# Shaping a minibinder against a Vagococcus post-transcriptional regulator

The target is a post-transcriptional regulator from Vagococcus, or possibly one domain of it. The site centres on a helix near its N-terminus, where aromatic side chains lie among positively charged ones. A 93-residue minibinder meets it mainly through binder helices 2, 3 and 4.

Target sequence: MTNKLKWREAFLLRHSLKRKLKEFHRAGYLNVVETEMWDYLIEKKWKSSSDKTITEYKNDIKNIVINDFFDYQQLKAQVKNVDSFDFGDIQDLL

Starting binder: SKERRVKAYAKIMKRRVRRAVRLFLNGEISEDELIRRMDALNIKFHDKVVEIDDNFLEYVETDDEENPVLRLALEFVDFMNDSFDRAVELKNQ

Predicted starting complex, target first:
């Protein structure tokens, strides 16, 4: 049971996230999508946290640094590519 | 009124939540698929409330918990959480 972010928090934070996404798009990072930003926040900021207020969550969104986001995406892609020796694991991608 | 429209839409969405939970409990969909369906319903509900009340995003930004539109919206979202938790409990019996 891995309920990393409840629907209440997702509901209350969605506008803040969309606003940050628009900020990145206006800065020229047009390939950033909402689901990637949620994944980044959950894994890098919120996975080990408990008892954050909604205001603290909103501040975490406001304070995303684009380079940290891309470092995470690169690390995530790198982990996938390390397994290229094992053709039997292609099904894991499905 | 705006409150009545949110309440009416929440009633529709509650039926969709109950259907998805029933499919999960019947073994017709996985827990992951239930989560995906509830994620989609959460987004649909959010977008509908924004459509109904132009000021809704301000209520959220200012944490105006006394606002009746925000309160009604959060009642539905709490219903989603409660329904999921209950469904998982029942499945594990």
């Amino acid at each position: 049971m891995t309920n990393k972010l409840k629907w209440r928090e997702a509901f209350l934070l969605r506008h803040s996230l969309k606003r940050k996404l628009k900020e990145f798009h206006r800065a020229g990072y047009l390939n950033v999508v909402e689901t990637e930003m949620w994944d980044y926040l959950i894994e890098k900021k919120w996975k080990s946290s408990s008892d954050k207020t909604i205001t603290e969550y909103k501040n975490d969104i406001k304070n995303i640094v684009i380079n940290d986001f891309f470092d995470y995406q690169q690390l995530k892609a790198q982990v996938k590519n390390v397994d290229s020796f094992d053709f039997g694991d292609i099904q894991d991608l499905l | 009124s705006k409150e009545r429209r949110v309440k009416a839409y929440a009633k529709i969405m509650k039926r969709r939540v109950r259907r998805a939970v029933r499919l999960f409990l019947n073994g017709e969909i996985s827990e992951d698929e239930l989560i995906r369906r509830m994620d989609a319903l959460n987004i649909k509900f959010h977008d509908k409330v924004v459509e109904i009340d132009d000021n809704f995003l301000e209520y959220v930004e200012t944490d105006d918990e006394e606002n009746p539109v925000l309160r009604l919206a959060l009642e539905f979202v709490d219903f989603m959480n409660d329904s999921f938790d209950r469904a998982v409990e029942l499945k594990n019996q």

All structures here are modeled, and every effect on binding is a prediction rather than a measurement. Each trial changes the parent, meaning the best binder so far.

## Along the target's first helix

Trial 1. Binder N81, in helix 4, lies against target K6 and W7 and hydrogen-bonds to the W7 backbone. Does N81->D enhance predicted affinity over the parent?

Result: Yes, and this variant becomes the parent. D81 keeps those contacts and adds a hydrogen bond to the target's R8 backbone, though some packing on target W7 and F11 is lost elsewhere. The target helix begins here, so its free backbone NH groups probably welcome a negatively charged cap.

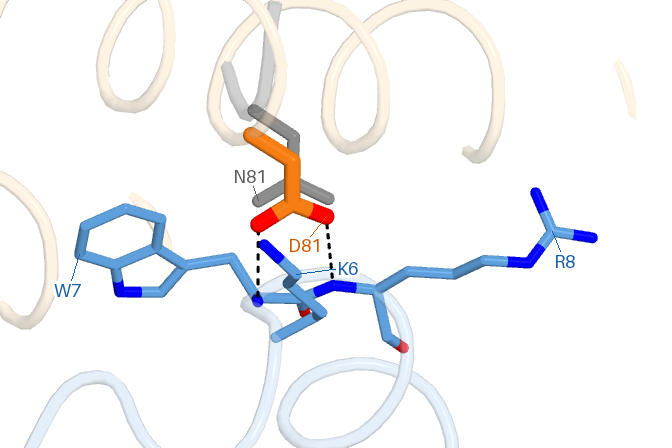
N81->D beside target K6, W7 and R8, with the old side chain gray, the new one orange and target residues blue. Only one of the repeated predictions is pictured each time, with dashes for its possible hydrogen bonds; some don't hold up in repeat predictions, and the text doesn't count them.

Trial 2. Consider M38->Y + D47->Q + F56->V. In helix 2, binder M38 touches target W7 and D47 has no steady partner; F56, in helix 3, touches target F11. Does the set raise, lower or preserve predicted binding?

Result: It preserves it, and the parent stays. Y38 still meets target W7, while Q47 and V56 make no lasting contact. Binder L74 regains target F11, perhaps offsetting the missing ring.

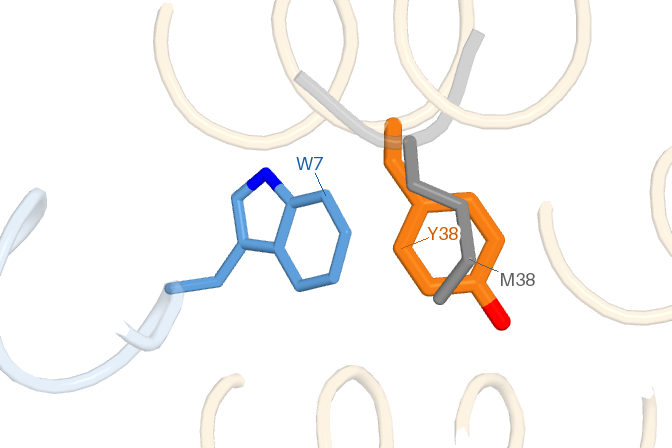
M38->Y beside target W7.

Trial 3. Binder L57, in helix 3, rests on target H15. Does L57->D reduce predicted binding?

Result: No, binding holds in the model, and the parent is unchanged. D57 stays against target H15 and hydrogen-bonds to it, while binder E61 gains a bond to target S16. Histidine accepts greasy or polar neighbours, which may make this an even trade.

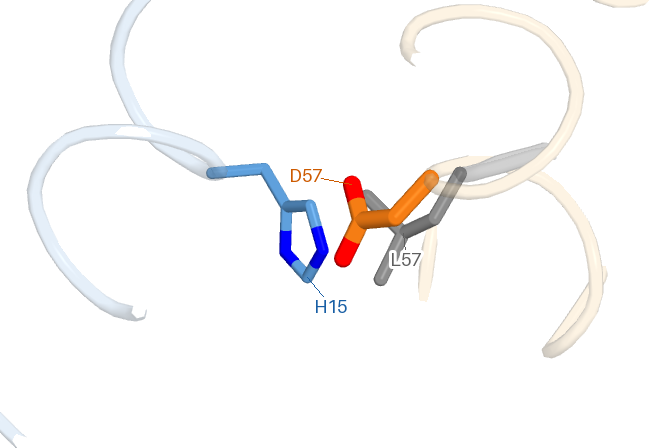
L57->D beside target H15.

## Around target W7 and R8

Trial 4. Binder F56 contacts target F11, and D81 caps the target helix beside K6. Is predicted binding preserved with F56->N + D81->E?

Result: No, it is reduced. N56 loses target F11, and E81 keeps the backbone bonds but leaves target K6. Binder E61 also loses its salt bridge to target R19. Valine at 56 was tolerated without touching F11, so asparagine's polarity or the longer cap are likelier causes.

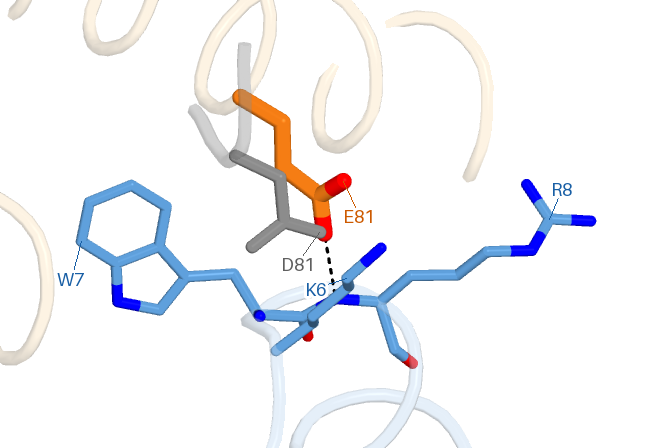
D81->E beside target K6, W7 and R8.

Trial 5. In helix 4, binder D78 forms a salt bridge with target R8, and F84 leans on target W7. Does D78->F + F84->M enhance predicted affinity?

Result: No, it diminishes it. F78 lies against target R8 but cannot pair with its charge, and M84 still reaches target W7. The lost salt bridge is a plausible cause, although flexible methionine may also replace the ring poorly.

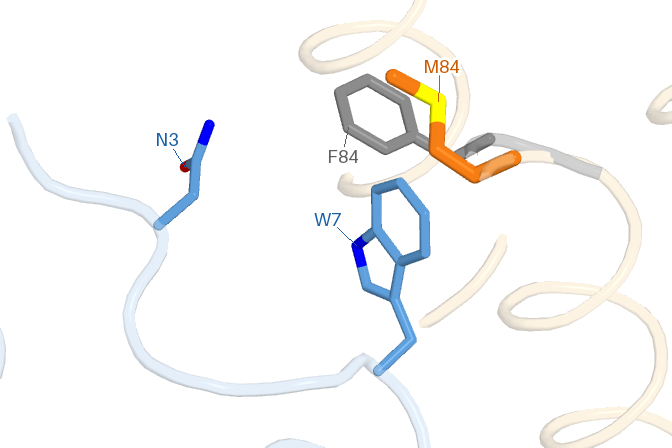
F84->M near target N3 and W7.

Trial 6. Consider M38->I + M80->Q + D81->E. Both binder methionines, in helices 2 and 4, touch target W7, and D81 caps the target helix. Does predicted binding rise, fall or hold?

Result: It falls. I38 keeps target W7, but Q80 only grazes it, and binder N42 loses its bond to the W7 backbone. E81 still caps the helix but sits near target E9. Charge repulsion and thinner hydrophobic cover could both contribute.

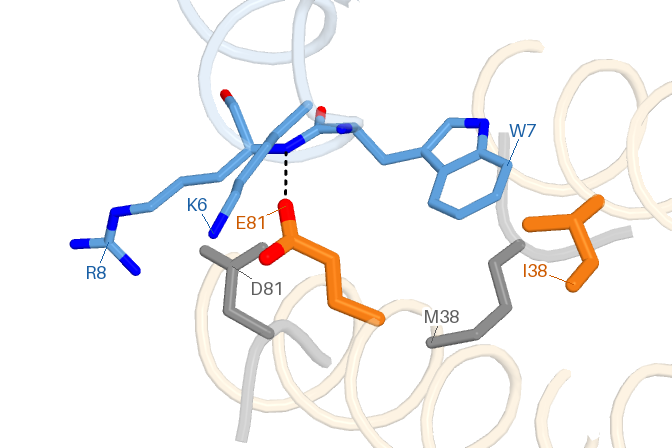
D81->E + M38->I near target K6, W7 and R8.

## Target F11 and its charged neighbours

Trial 7. Binder H46, in helix 2, lies on target F11 and R14, while loop residue N67 and helix 4's D85 have no steady partner in the parent. Does H46->Y + N67->A + D85->E reduce predicted binding?

Result: No, it increases it, and all three changes carry forward. Y46 keeps both contacts and hydrogen-bonds to the target's H15 backbone. E85 forms a salt bridge with target K6, and A67 stays off the interface. A larger ring and a longer acid may reach further, but this trial cannot divide the credit.

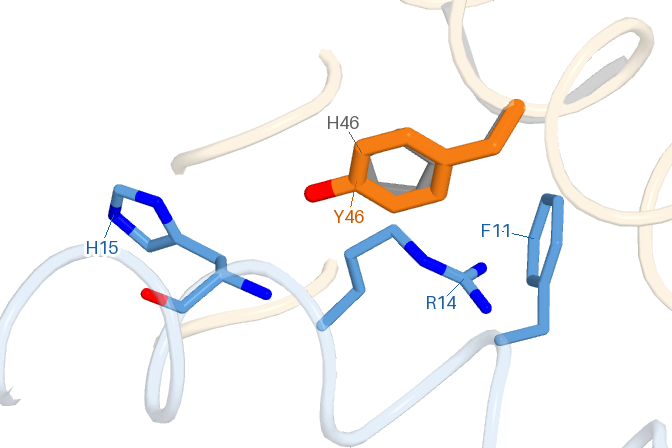
H46->Y beside target F11, R14 and H15.

Trial 8. Binder M38 and N42 touch target W7, N42 also hydrogen-bonds to target R14, and A73, in helix 4, sits against target F11. Is predicted binding preserved with M38->E + N42->Y + A73->V?

Result: No, it is greatly reduced. The model finds no reliable binding arrangement, so new contacts cannot be read. A charge beside target W7 or crowding around F11 could be responsible, but both are guesses.

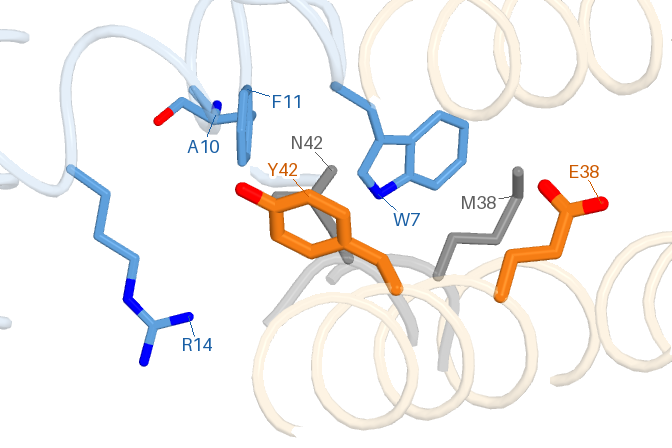
N42->Y + M38->E with target W7, A10, F11 and R14.

Trial 9. Binder Y46 covers target F11 and R14 and bonds to the H15 backbone; L57 rests on target H15. Does Y46->H + L57->D enhance predicted affinity?

Result: No, it diminishes it. H46 retains the packing but loses the bond, while D57 again bonds to target H15. Polar links to target R14, H15 and K58 disappear elsewhere. Because L57->D alone was neutral on an earlier parent, suspicion falls mainly on histidine at 46.

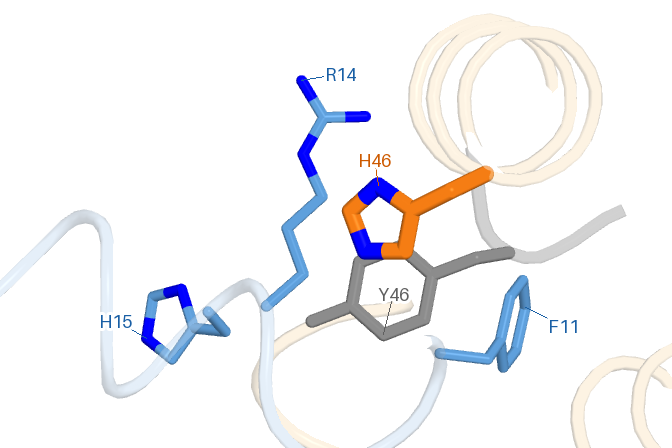
Y46->H beside target F11, R14 and H15.

Trial 10. Consider E85->V, where binder E85 pairs with target K6. Does it raise, lower or preserve predicted binding?

Result: It preserves it, and the parent keeps E85. V85 has no steady target contact, so the salt bridge seems dispensable, perhaps because water competes for these charges. It probably explains little of trial 7's gain.

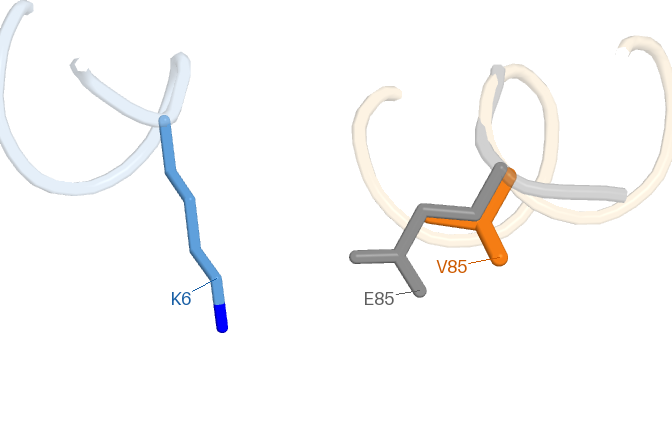
E85->V near target K6.

Trial 11. In helix 4, binder L74 touches target R8, F11 and L12, D81 caps the target helix, and F84 meets target W7. Does L74->V + D81->E + F84->M reduce predicted binding?

Result: Yes, it reduces it. The shorter V74 leaves target F11 and only brushes R8 and L12. E81 and M84 keep their predecessors' contacts, but salt bridges to target K6 and R8 vanish elsewhere. Looser packing is a reasonable explanation, though the other two changes also appeared in earlier losses.

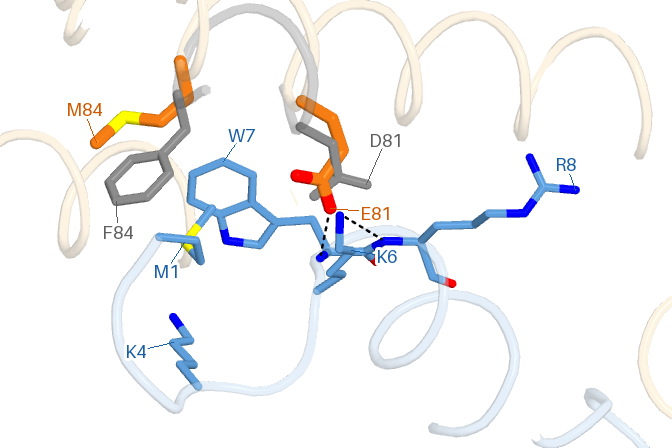
D81->E + F84->M near target M1, K4, K6, W7 and R8.

Trial 12. Binder Y46 offers a ring to target F11 and R14 and a hydrogen bond to the H15 backbone. Is predicted binding preserved with Y46->L?

Result: Yes, essentially preserved, and Y46 stays. L46 touches all three target residues without the hydrogen bond. The same neighbouring polar links disappear as in trial 9, so their loss hardly explains that decline. Hydrophobic bulk, which leucine and tyrosine supply better than histidine, seems to matter more.

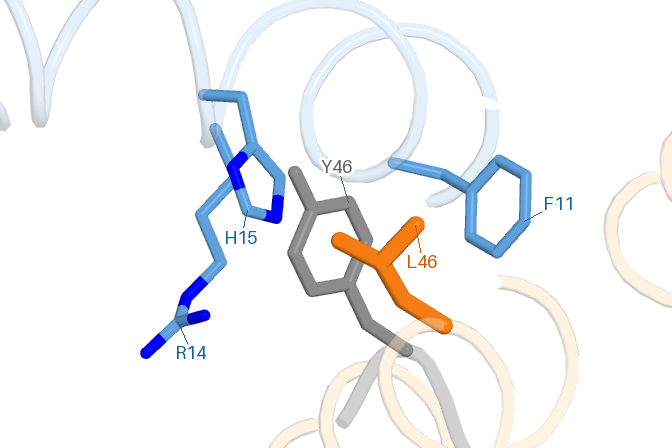
Y46->L beside target F11, R14 and H15.

## The face of binder helix 2

Trial 13. Binder D39 hydrogen-bonds to target W7, while N42 touches W7 and bonds to target R14. Does D39->F + N42->F enhance predicted affinity?

Result: Yes, and this becomes the parent. F39 nestles among target M1, W7, W38, F87 and I90, and F42 covers target W7, A10 and F11. Helix 2 also reaches the target's C-terminal stretch, with binder I35 on target F85 and binder R37 and A40 on target L93. Burying this broader hydrophobic surface probably outweighs the lost polar bonds, including those to target K58. Neither ring is tested alone.

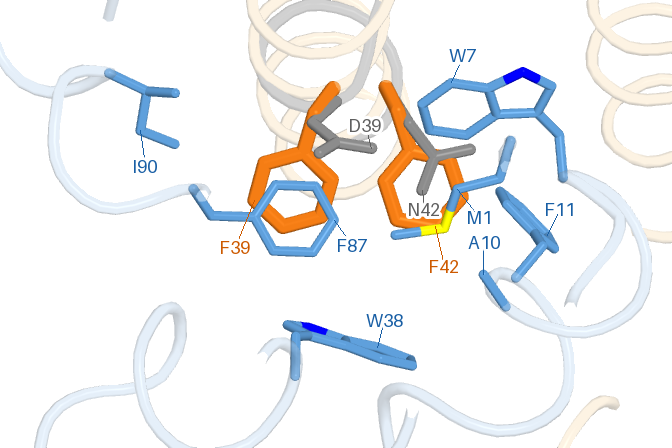
D39->F + N42->F, with the old binder laid onto the new pose, among target M1, W7, A10, F11, W38, F87 and I90.

Trial 14. Consider I35->E + F39->Y + F42->Y. Binder I35 touches target F85, F39 fills the cluster around target W7 and F87, and F42 covers target W7, A10 and F11. Does predicted binding rise, fall or hold?

Result: It falls. E35 trades target F85 for a salt bridge with target K4. Y39 touches target W7, T35 and W38 but loses M1, F87 and I90, while Y42 adds a bond to the target's A10 backbone. Contacts with target L93 disappear too. Added polarity appears to pull helix 2 off the C-terminal patch, though no single change can be blamed.

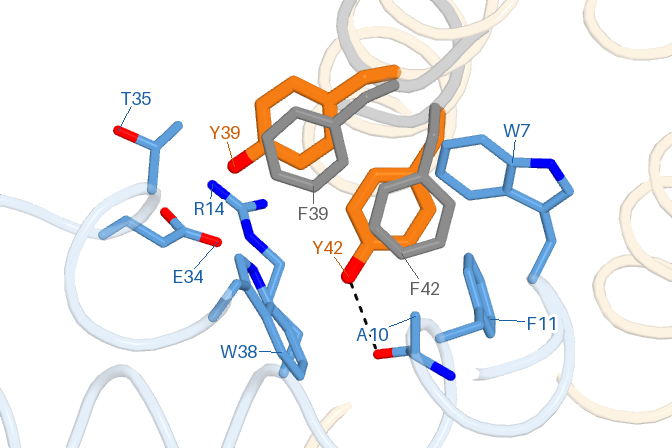
F39->Y + F42->Y near target W7, A10, F11, R14, E34, T35 and W38.

Trial 15. Binder I35 rests against target F85. Does I35->L reduce predicted binding?

Result: No, binding holds in the model, and I35 is retained. L35 keeps target F85 and adds M1. Elsewhere, binder R36 pairs with target D92 while binder R37 leaves target L93. Either greasy shape seems adequate here.

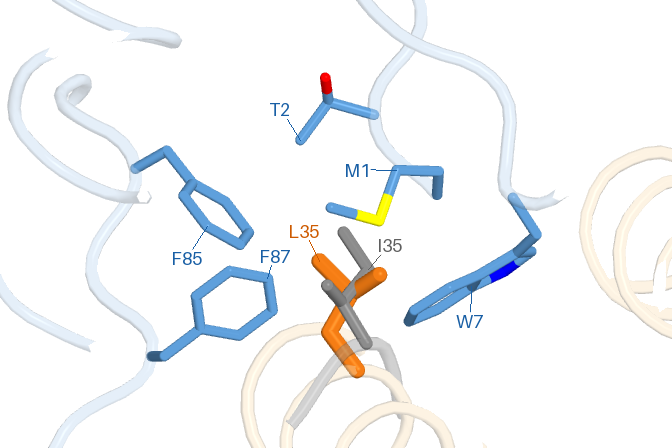
I35->L near target M1, T2, W7, F85 and F87.

Trial 16. Binder A40 touches target L93, K44 bonds to the L93 backbone and touches target L94, and E85 pairs with target K6. Is predicted binding preserved with A40->L + K44->F + E85->S?

Result: Yes, essentially preserved, so the parent stands. L40 stays on target L93, F44 meets target I90 and L94 without the backbone bond, and S85 has no steady partner. Binder I35 loses target F85 and F39 loses target I90, so the extra bulk may merely redistribute the packing.

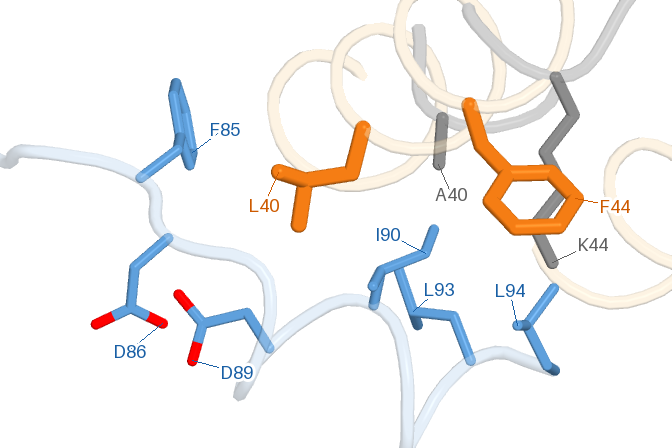
A40->L + K44->F near target F85, D86, D89, I90, L93 and L94.

## The whole interface

The best design is the one from trial 13, carrying D39->F + N42->F + H46->Y + N67->A + N81->D + D85->E. Its interface is modeled confidently, and it is predicted to bind far better than the starting binder.

Final binder: SKERRVKAYAKIMKRRVRRAVRLFLNGEISEDELIRRMFALFIKFYDKVVEIDDNFLEYVETDDEEAPVLRLALEFVDFMDDSFERAVELKNQ

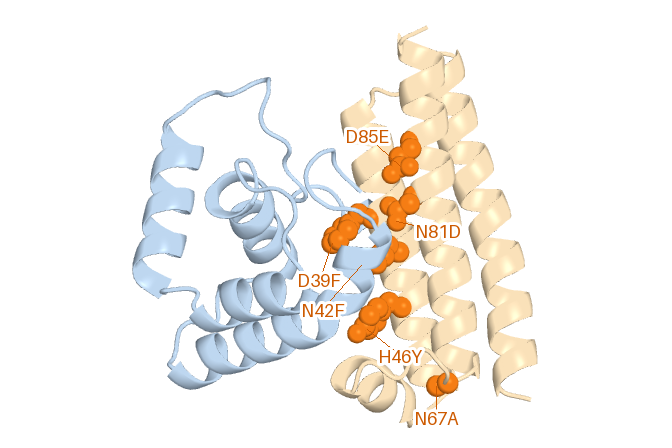
The final complex, with the target pale blue, the binder pale orange and side chains that differ from the start as orange spheres.

The predictions favor broad hydrophobic cover over target W7 and F11, extending to target F85, F87, I90 and L93. Phenylalanines at binder 39 and 42 supply it together, supported by tyrosine or leucine at 46 and isoleucine or leucine at 35. The favored design also keeps binder M38, A73, L74, V77 and M80 against the target helix.

Among polar contacts, the predictions favor aspartate at binder 81 to cap that helix and, less certainly, an acid at 78 for target R8. Positions 57 and 85 appear tolerant, and extra bulk at 40 and 44 brings no evident gain.

The changes to avoid are known only from combinations: glutamate at 81, methionine at 84, histidine at 46, a shorter side chain at 74, and charges or hydroxyls at 35, 39 and 42. Above all, the models disfavor M38->E + N42->Y + A73->V, at the heart of the W7 and F11 surface.